The target is a bacterial DUF427 domain-containing protein.

Target sequence: MKAIFNGSLLAESDDIVYVDGNPYFPREAMQIQYFRDSRHTSVCGWKGKARYWDLIVDDQIITNVAWSYETPKPDAEAIRYRFAFYSGKGVDVS

Starting minibinder sequence: NPPMSESELKRRLARYMQELGLAFYGGKGSAALERVLREMIALLERAEREGEISEVFRRALRDFREALAEGAERRRMLQILDEYPEKFQNP

Folding the sequences together gives this model.
């Protein structure tokens, strides 16, 4: 599976975990130079606290394009340190 | 034929949101955006005919219809692309 923004490869992996229909990429597959920490967070009752990331590529900044779980609750351990992408932010996940 | 589940409806809407975002950030004209809006509206209308849909989907249907009526105006499209992915993807 690949995540691409305007021809730039953001992530690629065959090691995908699906939760709530979202594909989660492993940390090692992420091109971290394209991502900046966001101050936005959210809380899922069973997954825990999600951390958010901005995309910086080709002089564009797209806010909150991805989220990750660094301290998931026990039932969400499979997605610890994994990344998922919001639809609608111009990232092609295929 | 069972009605589409809320989970399936969310998954299909999230895929259309990806298509809509790709068209918007890829610099496609308003016709491409309007085509995707029509597909999303048709999906929501089908779900509404098959049974009760929750308020998030009823609001989405109203907002998408308004955006289409406005010709997929850029400011409205940004609001939709910013608001709706999190409602359909359950981060």
């Amino acid at each position: 599976m690949k995540a691409i923004f305007n021809g730039s490869l953001l992530a690629e992996s065959d090691d995908i975990v699906y939760v709530d229909g979202n594909p989660y990429f492993p940390r090692e597959a992420m091109q971290i130079q394209y991502f900046r920490d966001s101050r936005h967070t959210s809380v899922c009752g069973w997954k825990g606290k999600a951390r958010y990331w901005d995309l910086i590529v080709d002089d564009q900044i797209i806010t909150n394009v991805a989220w990750s779980y660094e301290t998931p609750k026990p039932d969400a351990e499979a997605i610890r340190y994994r990344f998922a992408f919001y639809s609608g932010k111009g990232v092609d996940v295929s | 034929n069972p009605p589409m589940s809320e989970s399936e409806l969310k998954r299909r809407l999230a895929r259309y949101m990806q298509e809509l975002g790709l068209a918007f950030y890829g610099g496609k004209g308003s016709a491409a955006l309007e085509r995707v809006l029509r597909e999303m509206i048709a999906l929501l209308e089908r779900a509404e005919r098959e049974g009760e849909i929750s308020e998030v989907f009823r609001r989405a249907l109203r907002d998408f219809r308004e955006a289409l009526a406005e010709g997929a105006e850029r400011r409205r499209m940004l609001q939709i692309l910013d608001e709706y992915p999190e409602k359909f993807q359950n981060p």

All structures and binding effects described here came from computation, and none was measured.

The first candidate changed L to F at position 22 and Y to F at position 25, both in the binder's first helix. The pair was predicted to be severely damaging. In the starting design, L22 lay against target G90 and D92, and Y25 against target I62, K89 and G90. The mutant could not be placed reliably on the target, so neither its contacts nor each mutation's share of the loss could be read.

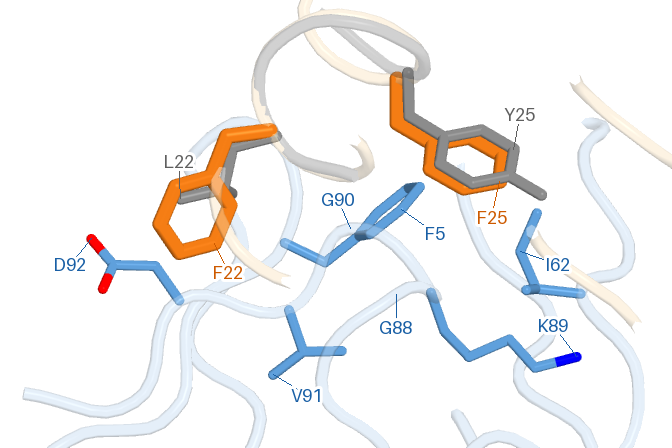
L to F at position 22 and Y to F at position 25 near target I62, K89, G90 and D92, with old side chains gray, new ones orange and target residues blue. These views use one predicted model apiece and draw its polar contacts as dashes; the text goes by what most predictions agree on, which may be fewer bonds.

Combining E to L at position 86, in the fourth helix, with Q to T at position 89, in the tail beyond it, was predicted to be damaging. Leucine kept the glutamate's contact with target Y86. Binder Q89 had hydrogen-bonded to target N22, F85 and S87, whereas the shorter threonine only rested against target W67 and Y86. Those missing bonds were a plausible cause, although the mutations were not separated.

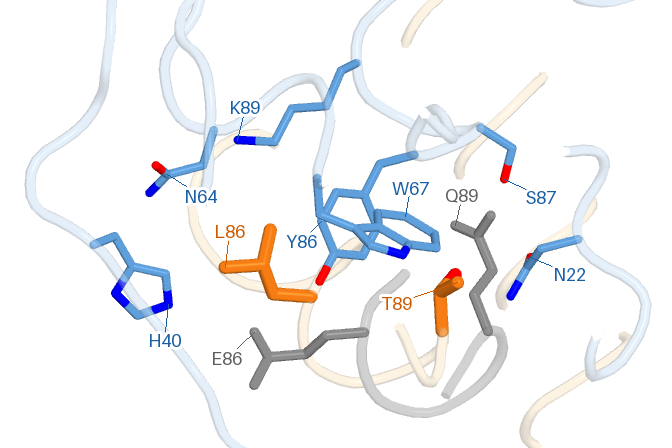
E to L at position 86 and Q to T at position 89, with target N22, W67, Y86 and S87.

Y to W at position 25 was predicted to be advantageous. Tryptophan stayed against target K89, gave up the tyrosine's contacts with I62 and G90, and formed a hydrogen bond to the backbone of target G88. That bond may have helped, since the indole ring offers an NH donor as well as a broad surface. Although binder D82 lost its salt bridge to target K89, this became the best design so far.

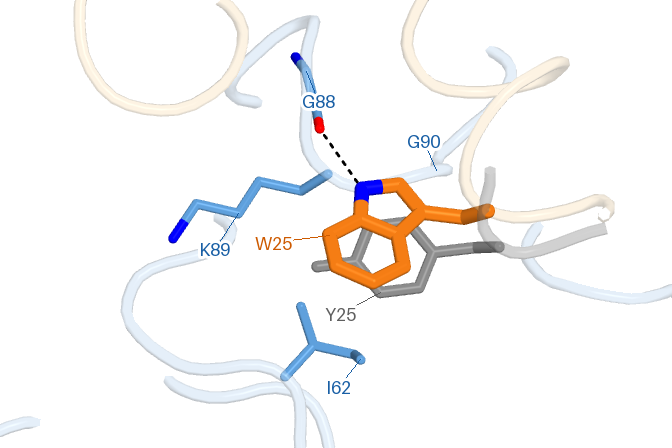
Y to W at position 25, with target I62, G88, K89 and G90.

The next candidate carried W25 forward and added Q to H at position 18, in the first helix, and P to V at position 91, the binder's C-terminus. Together they were predicted to be highly damaging. Binder Q18 had hydrogen-bonded to target S87, D92 and V93, while P91 had bonded to K47 and nestled against the target's aromatic W67 and Y86. No dependable binding arrangement emerged, and the loss could not be assigned to either mutation.

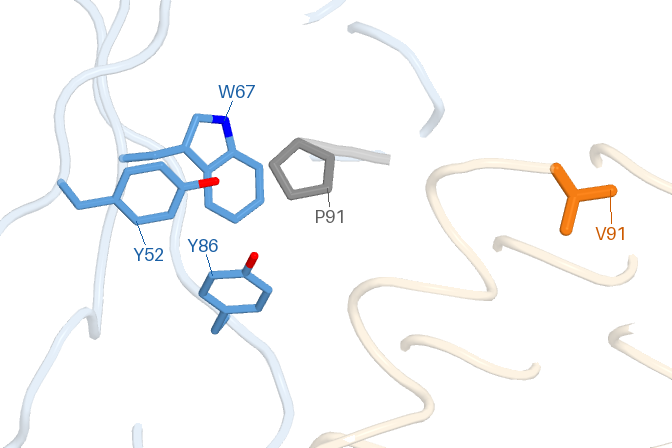
P to V at position 91, laid onto the earlier design's pose, with target Y52, W67 and Y86.

For E to K at position 86, the predicted effect was advantageous. The glutamate had only grazed target Y86, and the lysine settled against it. Lysine's long hydrocarbon stem can lie along an aromatic ring, which may have contributed, though this modest change in contact hardly established a cause. K86 joined W25 in the best design so far.

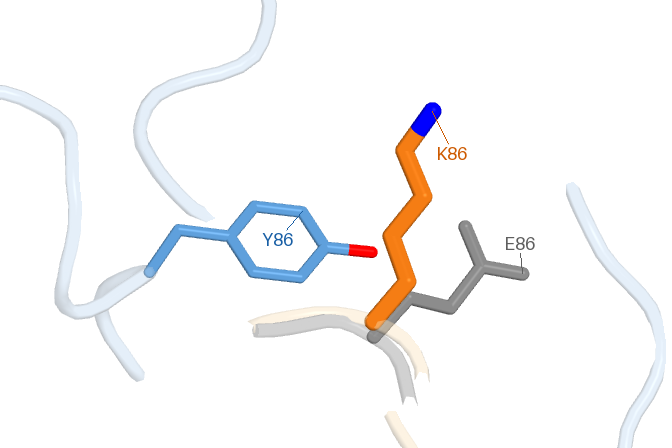
E to K at position 86, with target Y86.

Changing Q to L at position 89 was predicted to be damaging. The glutamine had hydrogen-bonded to target N22, F85 and S87 while touching W67 and Y86. Leucine, whose side chain cannot form hydrogen bonds, instead lay against target G21 and N22. New backbone bonds from binder D82 and N90 apparently did not make up for the loss, and glutamine was retained.

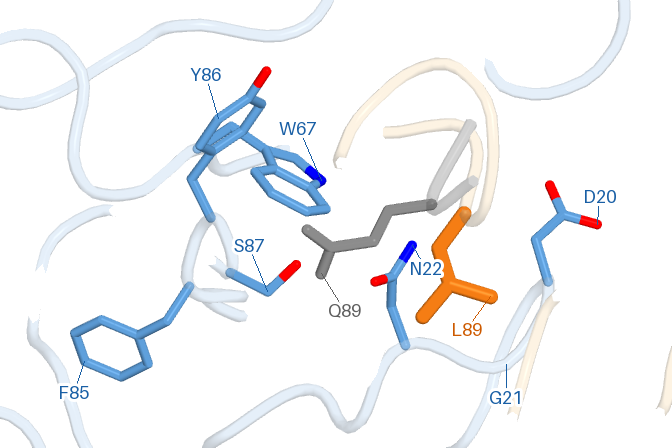
Q to L at position 89, with target G21, N22, W67, F85, Y86 and S87.

A candidate with K to M at position 86 and N to D at position 90, in the tail, was predicted to be advantageous. The binder shifted on the target. Where lysine had met only target Y86, methionine reached H40, Y52, N64, Y86 and K89, a ring-rich site suited to a flexible, uncharged side chain. The backbone hydrogen bond at position 90 moved from target K47 to N22.

Binder W25 also gained contacts with target F5, N6 and Q60, while binder Q18 lost its hydrogen bonds to target S87 and D92. With so much moving, neither mutation could be credited alone. The best design so far now held W25, M86 and D90.

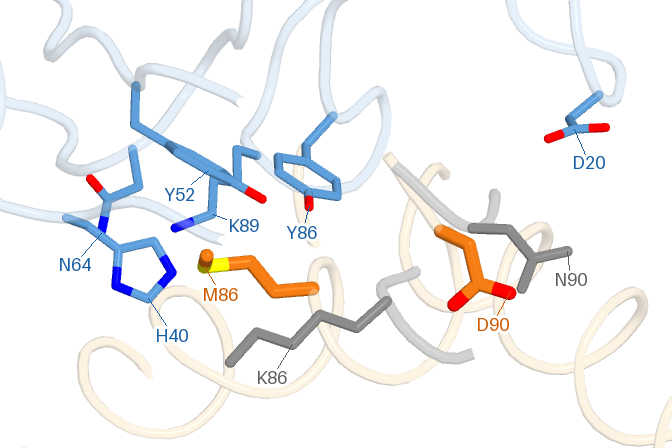
K to M at position 86 and N to D at position 90, with target D20, H40, Y52, N64, Y86 and K89.

L to Y at position 22, together with Q to M at position 89, was predicted to be strongly damaging. Tyrosine gained a hydrogen bond to target D92 but lost the leucine's contact with G90. Methionine lay against target W67, Y86 and S87 without the glutamine's hydrogen bonds, and binder D90 lost its bond to target N22. The weakened polar network in the tail may have outweighed the new bond, but either mutation could have contributed.

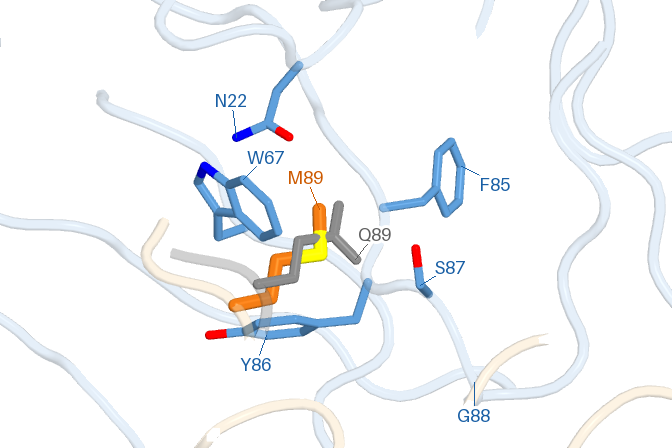
Q to M at position 89, with target N22, W67, F85, Y86 and S87.

The prediction for W to E at position 25 was that it would be damaging. In the shifted arrangement, tryptophan covered target F5, Q60, I62 and G90 and made a backbone hydrogen bond with N6. Glutamate still touched F5 and G90 and hydrogen-bonded to Q60, but lost I62 and N6. A smaller, charged side chain was probably a poor cover for this largely nonpolar patch.

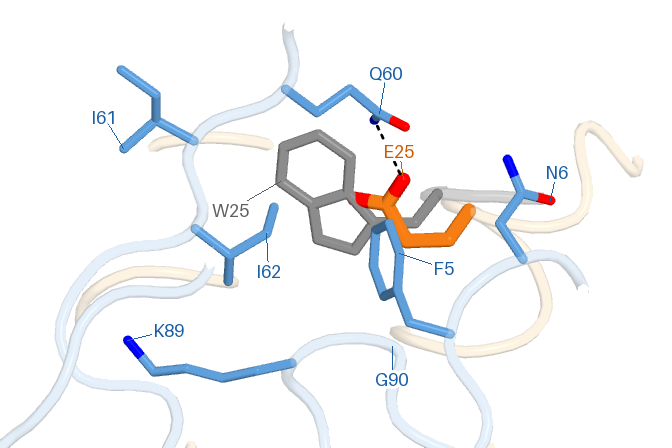
W to E at position 25, with target F5, N6, Q60, I62 and G90.

Shortening L to V at position 22 was also predicted to be damaging. Leucine had reached target G90 and D92, while valine only brushed G90. Nearby, binder W25 lost its contact with target G90 and gained a bond to the backbone of target K89. Valine kept the hydrophobic character but seemed to lack the reach, and its branching close to the backbone is also less favorable in a helix.

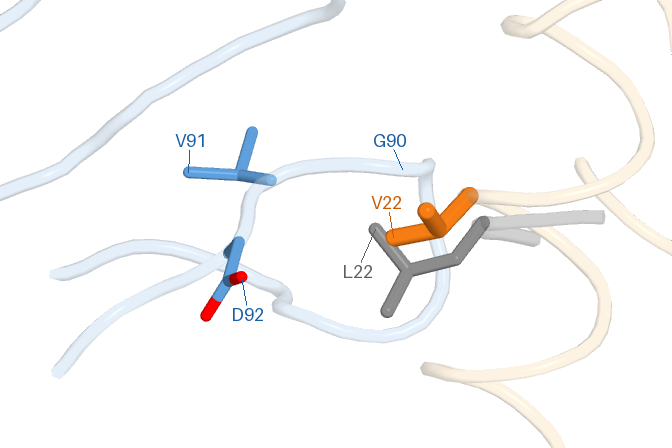
L to V at position 22, with target G90, V91 and D92.

Pairing L to A at position 22 with Q to M at position 89 was predicted to be very damaging. Alanine made no lasting contact with the target, and methionine kept only the contact with target Y86, without the bonds to N22, F85 and S87. Binder W25 also slipped away from target N6 and Q60. The helix and the tail both lost contacts, so their shares of the damage remained unclear.

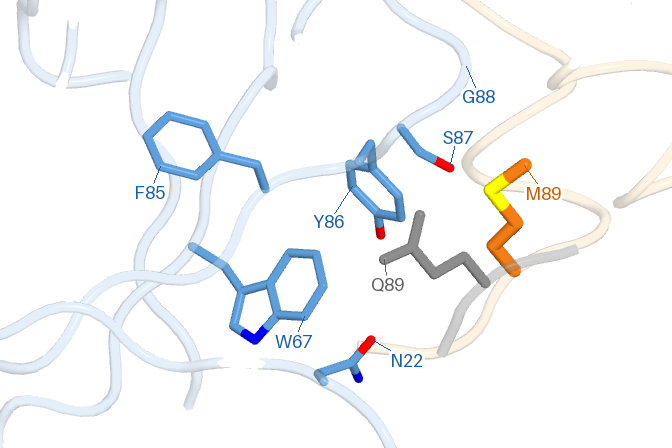
Q to M at position 89, with target N22, F85, Y86 and S87.

W to P at position 25 was predicted to be damaging. The tryptophan's contacts with target F5, N6, Q60, I62 and G90 disappeared, and proline made no consistent ones of its own. Proline lacks a backbone NH and tends to disturb helices, but the glutamate result suggested that losing the large ring was costly in itself.

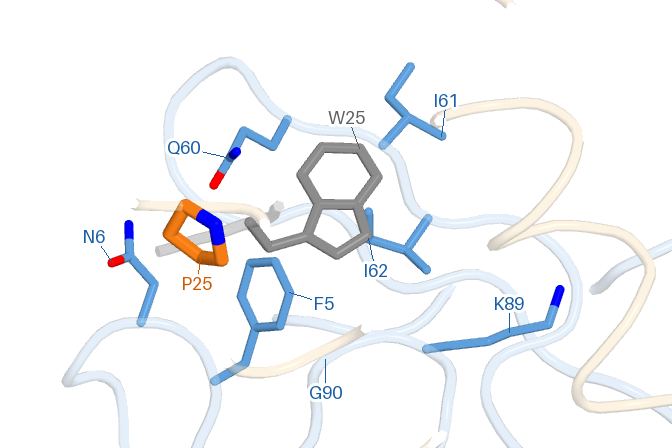
W to P at position 25, with target F5, N6, Q60, I62 and G90.

Q to L at position 89, now made in the design carrying M86 and D90, was predicted to be severely damaging. Leucine lay against target W67 and Y86, but the hydrogen bonds to N22, F85 and S87 were gone, as was the bond from binder D90 to target N22. Because this mutation stood alone, it supported the inference that the site needed glutamine's amide, which can both donate and accept hydrogen bonds.

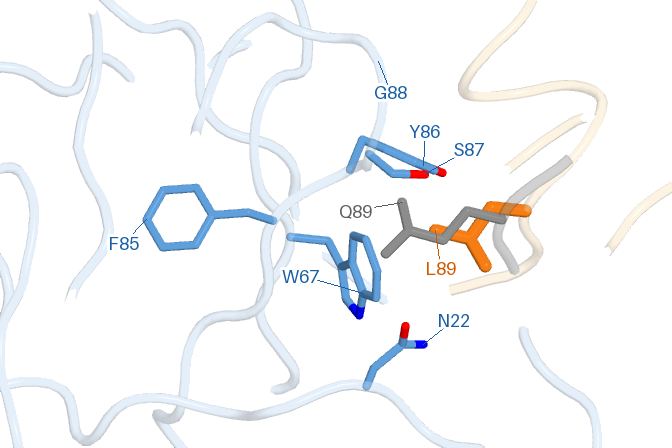
Q to L at position 89, with target N22, W67, F85, Y86 and S87.

Another candidate combined G to F at position 21, in the first helix, with D to L at position 90, and was predicted to be highly damaging. Glycine had scarcely met target G88 and G90, while phenylalanine touched these along with F5, I62 and K89. However, binder L22 lost target G90 and D92, and binder W25 lost target F5, suggesting that the new ring displaced its neighbors. Leucine kept the backbone bond to target N22, though a cost from removing the aspartate could not be excluded.

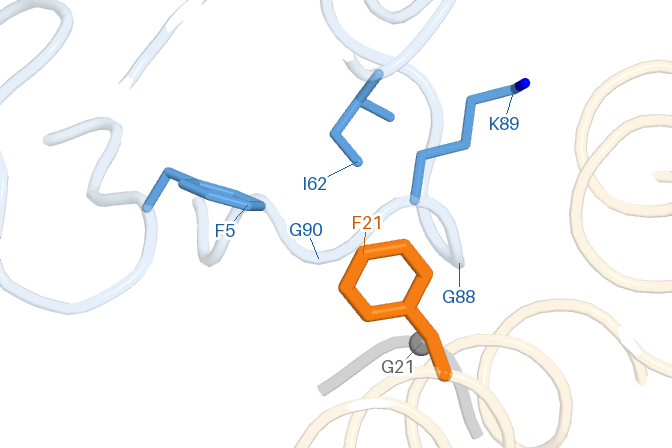
G to F at position 21, with target F5, I62, G88, K89 and G90.

Q to S at position 18 was predicted to be tolerated, with essentially no change. By this stage the glutamine merely rested against target S87. Serine preserved that contact and added a hydrogen bond to the S87 backbone, so a small polar residue seemed sufficient. With no clear gain, the best design so far kept Q18.

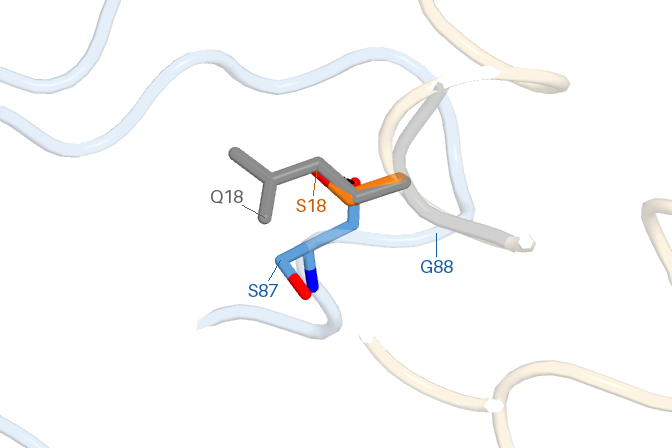
Q to S at position 18, with target S87 and G88.

Replacing P with E at position 85, in the fourth helix, was predicted to be strongly damaging. Proline had fitted against target G88 and K89. Glutamate touched target Y86 and formed a salt bridge with K89, but binder D82 lost its hydrogen bonds to target T63 and K89. The new charge pair may have come at the expense of a neighbor's interactions, and proline's rigid shape may also have mattered.

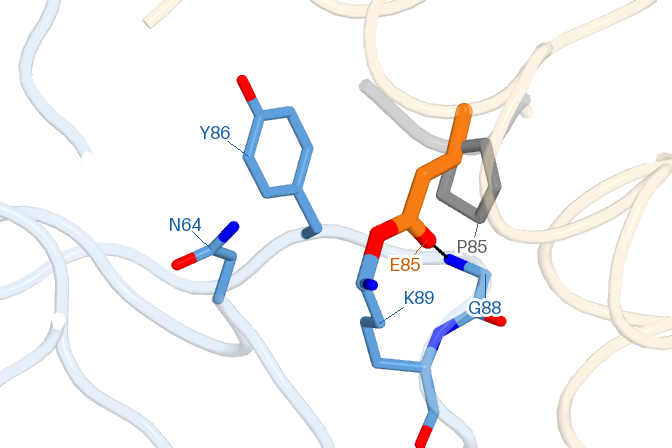
P to E at position 85, with target Y86, G88 and K89.

The best design overall carried Y to W at position 25, E to M at position 86 and N to D at position 90. It was predicted to bind far better than the starting design, with a confidently modelled interface.

Final sequence: NPPMSESELKRRLARYMQELGLAFWGGKGSAALERVLREMIALLERAEREGEISEVFRRALRDFREALAEGAERRRMLQILDEYPMKFQDP

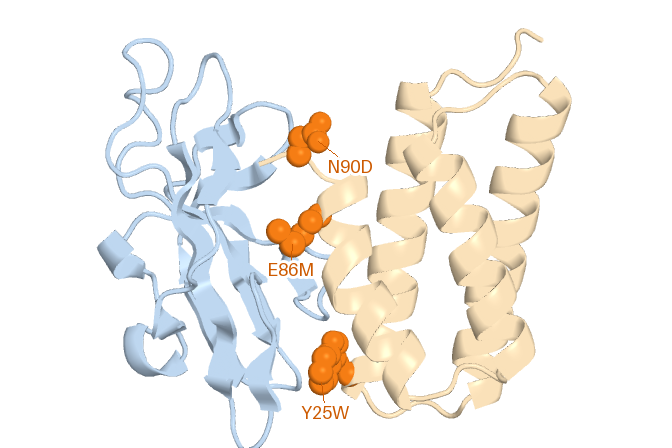
The whole final complex, with the target pale blue, the binder pale orange and side chains that differ from the start as orange spheres.

The predictions favored a binder that held the target's Y86 to G90 loop with two helices and a tail. On the first helix, they favored a large aromatic at position 25, tryptophan among those tried, over target F5, Q60 and I62. Position 22 was best served by leucine, which reached target G90 and D92, while position 18 accepted either glutamine or serine.

On the fourth helix, the favored design had aspartate at position 82 beside target T63 and K89, proline at 85, and flexible, nonpolar methionine at 86 among target H40, Y52 and Y86. In the tail, glutamine at 89 hydrogen-bonded to target N22, F85 and S87, supported by backbone bonds from binder D90 and P91. The benefits of M86 and D90 were seen only together.

The predictions argued against nonpolar replacements for binder Q89, shrinking L22 or W25, and glutamate at position 85. Bulk at positions 21 and 22 also looked risky, although it was tested only alongside other mutations. A new hydrogen bond, salt bridge or ring contact was no assurance of better predicted binding, especially when neighboring residues lost their own contacts.